# Interface edits in an antibody Fv against an asparagine synthetase domain-containing protein

The target is an asparagine synthetase domain-containing protein from Actinomycetes, and the sequence used may be a single domain of it. The site is a largely helical, hydrophobic surface, bordered by loops and a pair of arginines. All structures and outcomes described here come from computation rather than experiment.

Target sequence: MPIRHWLRDEMYGWARDIVRDSQADHLVDLAAVSRMIDAHREGPIDHSRRIWTLLVFLIWHGIFVEDRIRPEIPEPAYPVML

Starting Fv: VH: QVQLVQSGAEVKKPGSSVKVSCKASGGIIRKLIISWVRQAPGQGLEWMGWIFVVLGKPNYAQKFQGRVIITADESSNTAYMELNSLKSEDTAVYYCAKIDFYYDPDDPLDIAPAPDIWGQGTMVTVSS VL: DIVLTQTPLSLPVSLGDQASISCRSSQSLVDSDGYTSFHWYLQKPGQSPKLLIYKVSNRASGVPDRFSGSGSGTDFTLKISRVEAEDLGVYFCSQNYDFDLWTFGAGTKLELK

This is the structural model for those sequences.
């Protein structure tokens, strides 16, 4: 419930930044992920759970495959309600 | 190849707590997403929650919210599941499992998390 | 909540037989984005569950091609073209809505006649 709201407001920019900075474009269509985040924000359909799964994957990839994201992740940059 | 080795069987009284350990080898716990699942005698599998250390707080199934505590200790490379206020219906084999991501190269938005490597299980018996 | 109903609960076979196991969901497993997260596990005697088929029809690494999965919406099927002794055990279907609402079927025991 809170992630649905947060991805439309407080965490929207953060989510878009995760996708923009990702190097996982050979595994995931990053442009399509960005469109899904925008569709969630602007439309009536709740895409939050799908978006969150994609974001968890992209964060994992950014830290452990790309060595790009630092392990220390500030509150509330990641939802705690998963 | 990651392996998950769990702590031994436990016999507990109603109202007490149990803490099951899940030690990883062949991989670093910080890189793993660990799920906990239980199987009561004669019943199917029941998901309890998961943890990815990088994301901070664990995630709990609604049924267990308030009774379960899932943690990980990077120094011992071990994940833990603690279940409080035990009842006889909590008698089960408790499994930890590593979650991996499964995707279709032809549909790059179709990524699903699923457990792929399981610990051997820990029998917890709750009786008077 | 989503309930997965497996049939049959027990499936006696002879080695070499075809086997077919069904799993029916109480509601469509197609999420709001059109994706289905439905899997099959095998729990061999004295072992923990192992992933067999992921995302309806994809065989996990090392799973022989005699195993096939199919289905959509509410109805899913696992088929074994020629049962071997190593295939005996309990088969579970499962679904998850991403990291949420994880459920499993009650299991189907594949056993010798």
């Amino acid at each position: 419930m809170p992630i649905r709201h947060w991805l439309r407001d407080e965490m929207y920019g953060w989510a878009r930044d995760i996708v923009r900075d990702s190097q996982a474009d050979h595994l995931v269509d990053l442009a399509a992920v960005s469109r899904m985040i925008d569709a969630h924000r602007e439309g009536p359909i709740d895409h939050s759970r799908r978006i969150w799964t994609l974001l968890v994957f992209l964060i994992w990839h950014g830290i452990f495959v790309e060595d790009r994201i630092r392990p220390e992740i500030p509150e509330p940059a990641y939802p705690v309600m998963l | 190849q990651v392996q998950l080795v769990q702590s031994g069987a436990e016999v507990k009284k109603p109202g007490s707590s149990v803490k099951v350990s899940c030690k990883a080898s062949g991989g670093i716990i910080r890189k793993l997403i660990i799920s906990w699942v239980r199987q009561a005698p004669g019943q199917g599998l029941e998901w309890m929650g998961w943890i990815f250390v990088v994301l901070g707080k664990p995630n709990y199934a609604q049924k267990f919210q308030g009774r379960v505590i899932i943690t990980a200790d990077e120094s011992s490379n071990t994940a833990y599941m603690e279940l409080n206020s035990l009842k006889s219906e909590d008698t089960a084999v408790y499994y930890c499992a590593k979650i991996d991501f499964y995707y279709d190269p032809d549909d790059p938005l179709d990524i699903a998390p699923a457990p792929d490597i399981w610990g051997q299980g820990t029998m917890v018996t709750v009786s008077s | 909540d989503i309930v997965l109903t497996q049939t049959p609960l027990s499936l006696p076979v002879s080695l070499g037989d075809q086997a077919s196991i069904s799993c029916r969901s109480s509601q469509s497993l197609v999420d709001s984005d059109g994706y289905t997260s439905f899997h099959w596990y095998l729990q061999k005697p004295g072992q923990s569950p192992k992933l067999l088929i992921y995302k309806v029809s994809n065989r996990a690494s090392g799973v022989p091609d005699r195993f096939s999965g199919s289905g959509s919406g509410t109805d899913f099927t696992l088929k074994i073209s020629r049962v071997e002794a190593e295939d005996l055990g309990v088969y579970f279907c499962s679904q998850n809505y991403d990291f949420d609402l994880w459920t499993f079927g009650a299991g189907t025991k594949l056993e010798l006649k």

Binder residues carry the prefix H: for the heavy chain or L: for the light chain, and target residues have no prefix. Numbering is sequential along each chain. Each design is made from and compared with the current lead, initially the starting Fv.

In the starting complex, CDR-H3 lies across target residues that include L27, V28, V33, L54 and F57. CDR-H1 and CDR-H2 meet W60 and F64, while the light chain covers H47, R49 and R50.

## The heavy-chain loops and the hydrophobic face

H:I28S/H:P113K performs about level with the current lead in silico and is not carried forward. In CDR-H3, H:P113 rests against T53, whereas the lysine hydrogen-bonds to it. Nearby, H:P108 gains a main-chain hydrogen bond with D29, and H:I111 reaches V28. Position H:28 in CDR-H1 has no lasting target contact as either residue. The added contacts bring this pair no clear advantage.

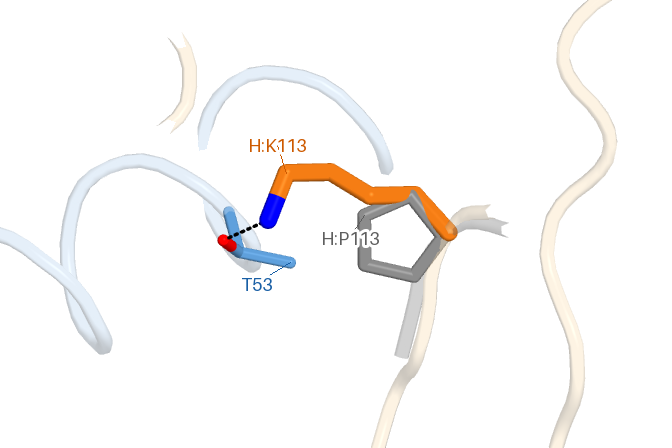
H:P113K beside target T53, with the old side chain in gray, the new one in orange and the target residue in blue. Each close-up shows one of several predicted models, with close polar atoms joined by dashes; the text follows the consensus of the predictions, so the two can differ.

H:K31N/H:L55Y underperforms in silico. In CDR-H1, H:K31 lies against F64 and hydrogen-bonds to W60 through its backbone, but the shorter asparagine only grazes this patch. In CDR-H2, the loosely engaged H:L55 becomes a tyrosine that meets W6, M11 and W14, outside the original site. The binder shifts, separating H:F52 from W60, H:P108 from D29 and H:P113 from T53. The new aromatic contacts apparently do not repay these losses.

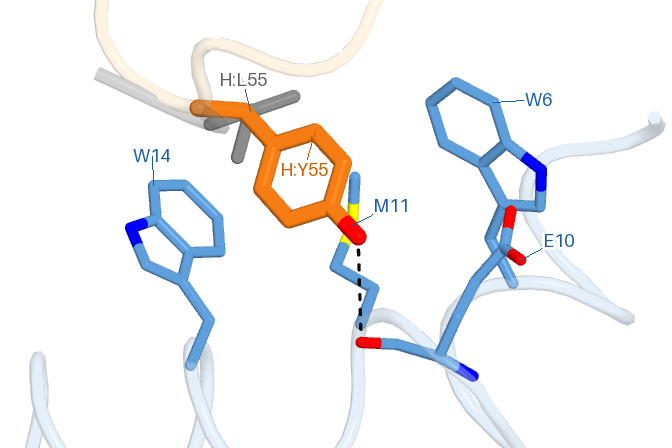
H:L55Y with target W6, E10, M11 and W14, the old binder superposed on the new pose.

The design H:F101N/H:L109T underperforms in silico by a wide margin. In the current lead, H:F101 covers V56 and F57, and H:L109 sits among A32, V33 and L54. The variant cannot be placed reliably, so its contacts are unknown. Both CDR-H3 edits put smaller, more polar side chains opposite nonpolar surface, which probably removes important packing.

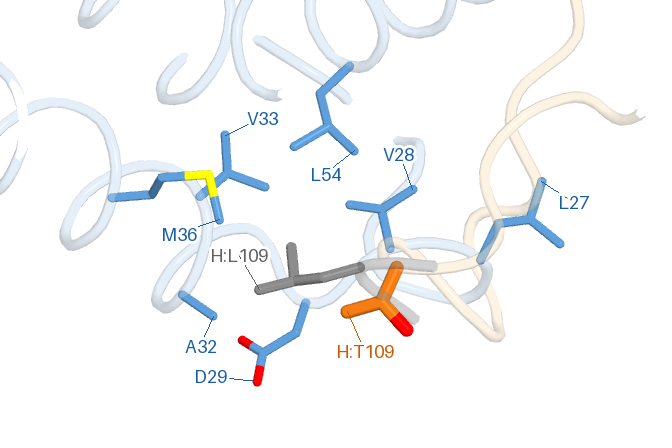
H:L109T overlaid on the earlier pose, with target residues including A32, V33 and L54.

With H:K31H/H:L109T, the Fv underperforms the current lead in silico. The histidine touches I63 and F64 but lacks the backbone hydrogen bond to W60. The threonine only skims A32, V33 and L54, plausibly because it is too short to fill the leucine's space. L:D33 also loses contact with M36. Either edit could account for the decline.

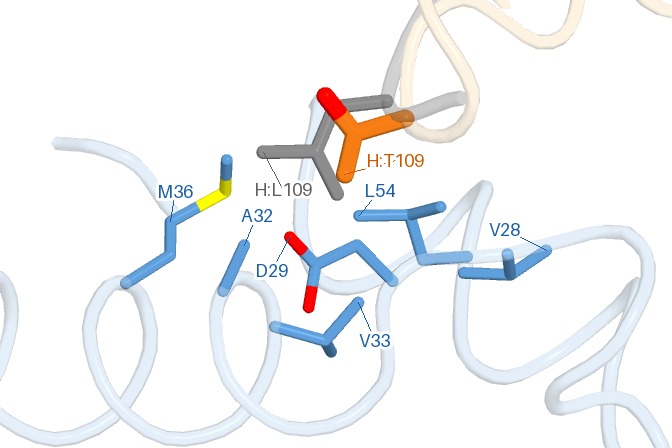
H:L109T among target V28, D29, A32, V33, M36 and L54.

The CDR-H2 pair H:F52R/H:N59R severely underperforms in silico. Before the edits, H:F52 lies against W60 and F64, and H:N59 has no stable partner. No dependable pose emerges afterward. Trading a phenyl ring for a charged group probably suits this aromatic patch poorly, although the second arginine may contribute.

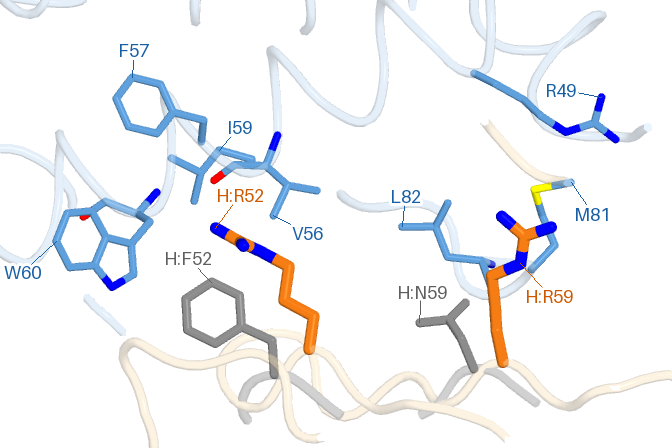
H:F52R/H:N59R overlaid on the earlier pose, with target residues including V56, I59, W60, M81 and L82.

Combining H:I111Y/L:F99L gives a design that greatly underperforms in silico. H:I111 ordinarily contacts F57 and bonds to R50 through its backbone, while L:F99 in CDR-L3 spans W52, T53 and V56. The variant's placement is too uncertain to assign contacts. Tyrosine may crowd the isoleucine's space, and leucine may cover less of the helix than phenylalanine does.

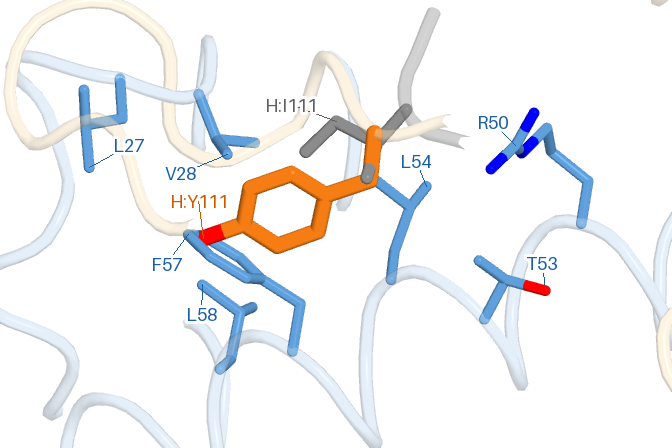
H:I111Y overlaid on the earlier pose, with target residues including V28, R50, L54 and F57.

H:V54Y/H:F101P underperforms heavily in silico. In the current lead, H:V54 of CDR-H2 meets I63 and F64, and H:F101 meets V56 and F57, but the variant has no trustworthy pose. Proline removes the aromatic ring and restricts the CDR-H3 backbone, while tyrosine may be too bulky at H:54. Both designs that replace H:F101 fare very poorly, suggesting that the ring matters, though neither isolates it.

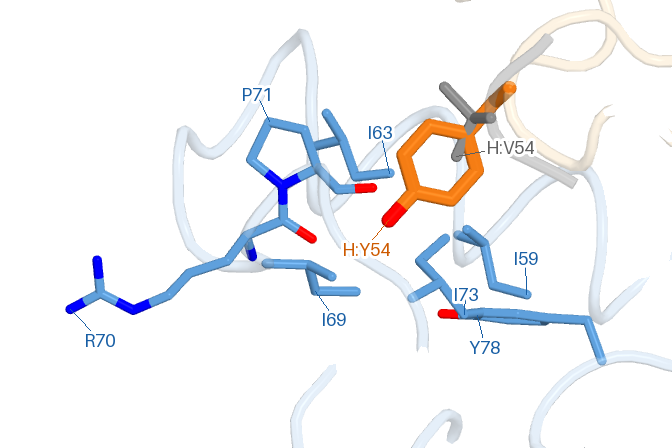
H:V54Y overlaid on the earlier pose, with target residues including I59, I63, P71 and Y78.

## CDR-L3 and CDR-H3 around the target's arginines

H:N59S/L:D98E roughly matches the current lead in silico and is not retained. L:D98 already touches R49, and the longer glutamate adds a salt bridge to it. The serine contacts L82, where the asparagine has no steady partner. Meanwhile L:F99 loses T53, so gains and losses may cancel.

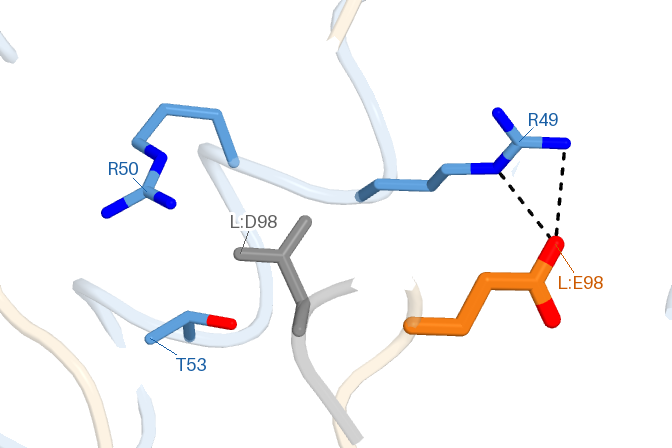
L:D98E beside target R49, R50 and T53.

The pair H:L109W/L:D98H underperforms in silico. Tryptophan lies on V28 and D29 instead of the leucine's A32, V33 and L54. H:P108 loses its own contacts with V28 and D29, and H:I111 loses its backbone bond to R50, suggesting that the large ring displaces the loop. The histidine keeps R49, reaches R50 and hydrogen-bonds to T53. Backbone bonds also form from H:L55 to Y78 and from L:D33 to R50, but these polar gains appear insufficient.

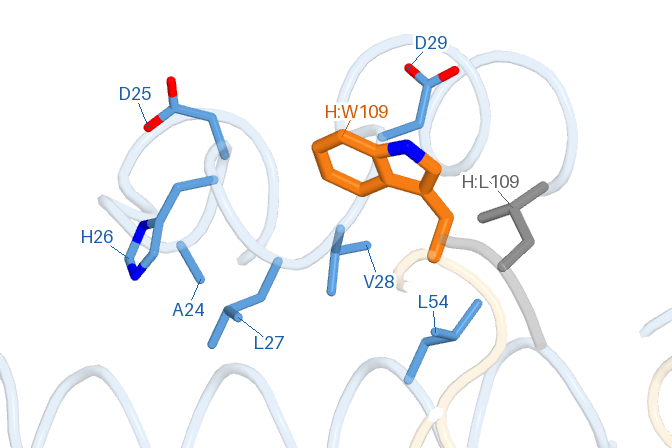
H:L109W with target residues including L27, V28, D29 and L54.

A design carrying H:L109T/L:L101P underperforms the current lead in silico. The threonine exchanges leucine's nonpolar packing for side-chain and backbone hydrogen bonds to R50. Position L:101 in CDR-L3 makes no steady target contact before or after. In CDR-L1, L:S32 loses its bond to the D46 backbone, and L:D33 loses its M36 contact and H47 bond. Every design replacing H:L109 falls behind, consistent with a preference for a medium-sized aliphatic side chain, although each carries another edit.

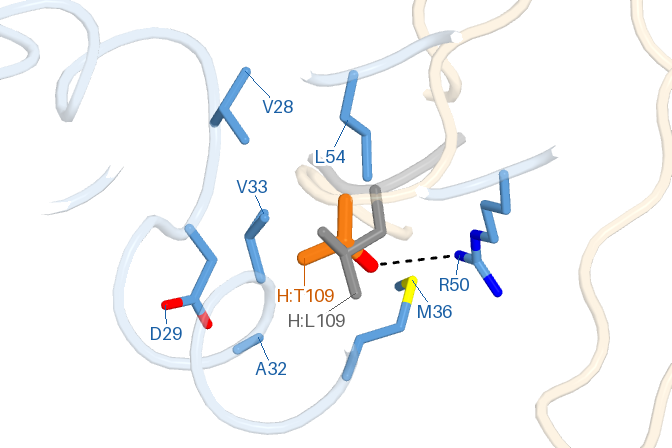
H:L109T with target residues including A32, V33, R50 and L54.

## The flanks of CDR-H3 and the tip of CDR-H2

H:P113K/H:P115L outperforms the starting Fv in silico and becomes the current lead. Where proline only touches T53, the lysine both lies against it and hydrogen-bonds to it, as suits a partner with methyl and hydroxyl groups. The H:P108 main-chain bond to D29 and the H:I111 contact with V28 appear again, as in H:I28S/H:P113K. Neither proline nor leucine at H:115 steadily contacts the target. Removing both prolines may let CDR-H3 settle more favorably, but the lysine alone cannot be credited.

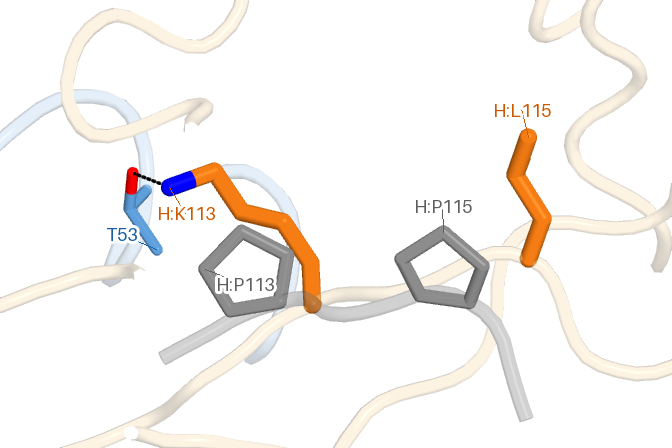
H:P113K/H:P115L with target T53.

Adding H:I28S/H:Y103H yields a design that outperforms the current lead in silico, and both edits are carried forward. H:28 still has no stable contact, and histidine at H:103 in CDR-H3 rests on L27 just as tyrosine does. The differences lie elsewhere: H:R30 gains F64, H:V54 moves from I63 to F64 and P71, H:L55 leaves W52, and H:P108 leaves V28. Contacts at the edited positions do not explain the gain, which may reflect an adjustment of the loops.

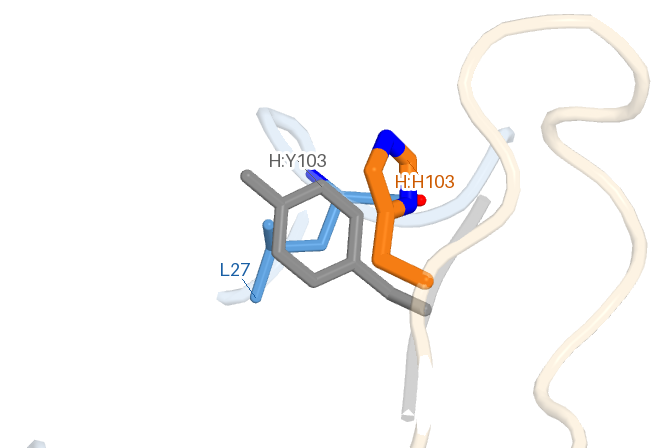
H:Y103H beside target L27.

H:I33V/H:L55I underperforms the current lead in silico by a large margin. H:I33 in CDR-H1 brushes V56 and W60, and valine has no steady contact. H:L55, now against P71 and Y78, becomes an isoleucine that only grazes I59 and I73. H:F52 loses V56, H:L109 loses M36, and the L:D33 salt bridge to R50 breaks. The return of contacts from H:P108 to V28, H:I111 to R50 and L:S32 to D46 does not compensate. Both edits preserve hydrophobic character, so side-chain shape probably matters here.

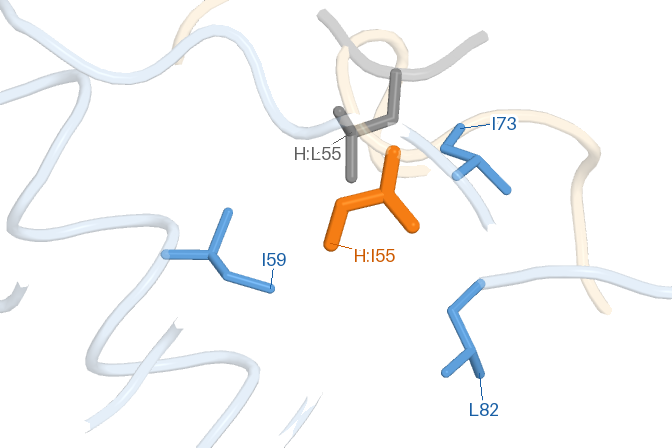
H:L55I with target I59, I73 and L82, the old binder superposed on the new pose.

With H:V54I/H:H103Y, the design underperforms in silico. Isoleucine retains the valine's contacts with F64 and P71, and the restored tyrosine stays on L27, so direct contacts offer little explanation. Elsewhere, H:R30 loses F64 and L:D33 loses its salt bridge to R50, while H:P108, H:I111 and L:S32 regain V28, R50 and D46, respectively. That exchange may be unfavorable overall.

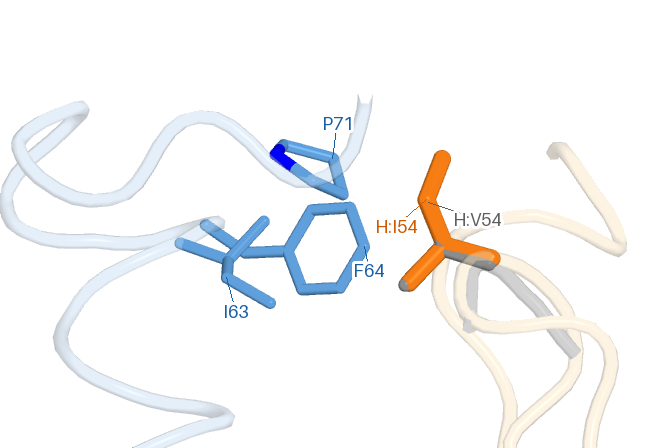
H:V54I beside target I63, F64 and P71.

H:H103Y/H:K113P, which restores two starting residues, underperforms the current lead in silico. Tyrosine keeps the L27 contact, and proline still touches T53 but cannot donate the lysine's hydrogen bond. H:L109 also loses M36, H:I111 loses L54, and L:D33 loses its bond to H47. The result supports keeping H:H103 and H:K113 together without separating their contributions.

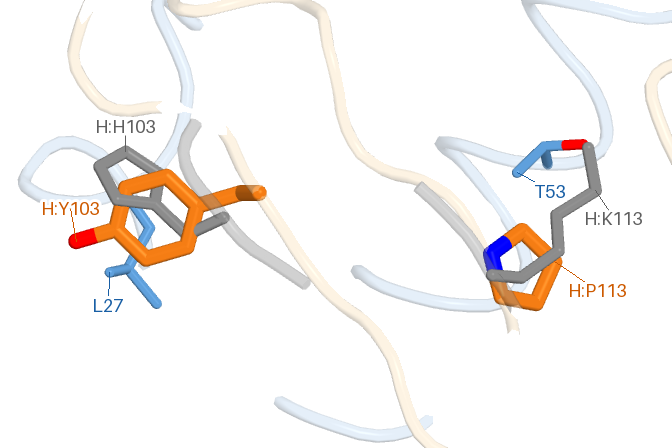
H:H103Y/H:K113P with target L27 and T53.

## The whole interface

The best design carries H:I28S/H:Y103H/H:P113K/H:P115L and an unchanged light chain. It greatly outperforms the starting Fv in silico, although confidence in its predicted interface is moderate.

Final Fv: VH: QVQLVQSGAEVKKPGSSVKVSCKASGGSIRKLIISWVRQAPGQGLEWMGWIFVVLGKPNYAQKFQGRVIITADESSNTAYMELNSLKSEDTAVYYCAKIDFYHDPDDPLDIAKALDIWGQGTMVTVSS VL: DIVLTQTPLSLPVSLGDQASISCRSSQSLVDSDGYTSFHWYLQKPGQSPKLLIYKVSNRASGVPDRFSGSGSGTDFTLKISRVEAEDLGVYFCSQNYDFDLWTFGAGTKLELK

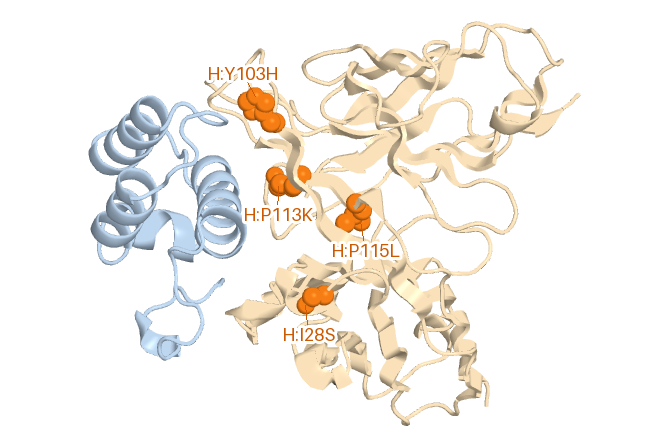
The final complex, with the target in pale blue, the binder in pale orange and side chains that differ from the start as orange spheres.

The predictions favor a closely fitted hydrophobic center, though paired edits make each positional preference an inference. Aromatic rings suit H:F101 over V56 and F57, H:F52 over V56, I59 and W60, and L:F99 over T53 and V56. Aliphatic side chains suit H:L109 against A32, V33 and M36, and H:I111 against V28, L54 and F57. H:V54 and H:L55 extend this surface to F64, P71 and Y78.

Around that center, the predictions favor long side chains at H:R30 and H:K31 beside F64, histidine at H:103 on L27, and a lysine at H:113 that hydrogen-bonds to T53, accompanied by leucine at H:115. Acidic residues at L:33 and L:98 complement R50 and R49.

The predictions disfavor polar or charged replacements in the hydrophobic center, proline at H:101, and bulky aromatics in place of the aliphatic contacts. Even conservative changes around H:33, H:54 and H:55 call for caution, and new hydrogen bonds are not expected to improve binding when they come at the expense of central packing.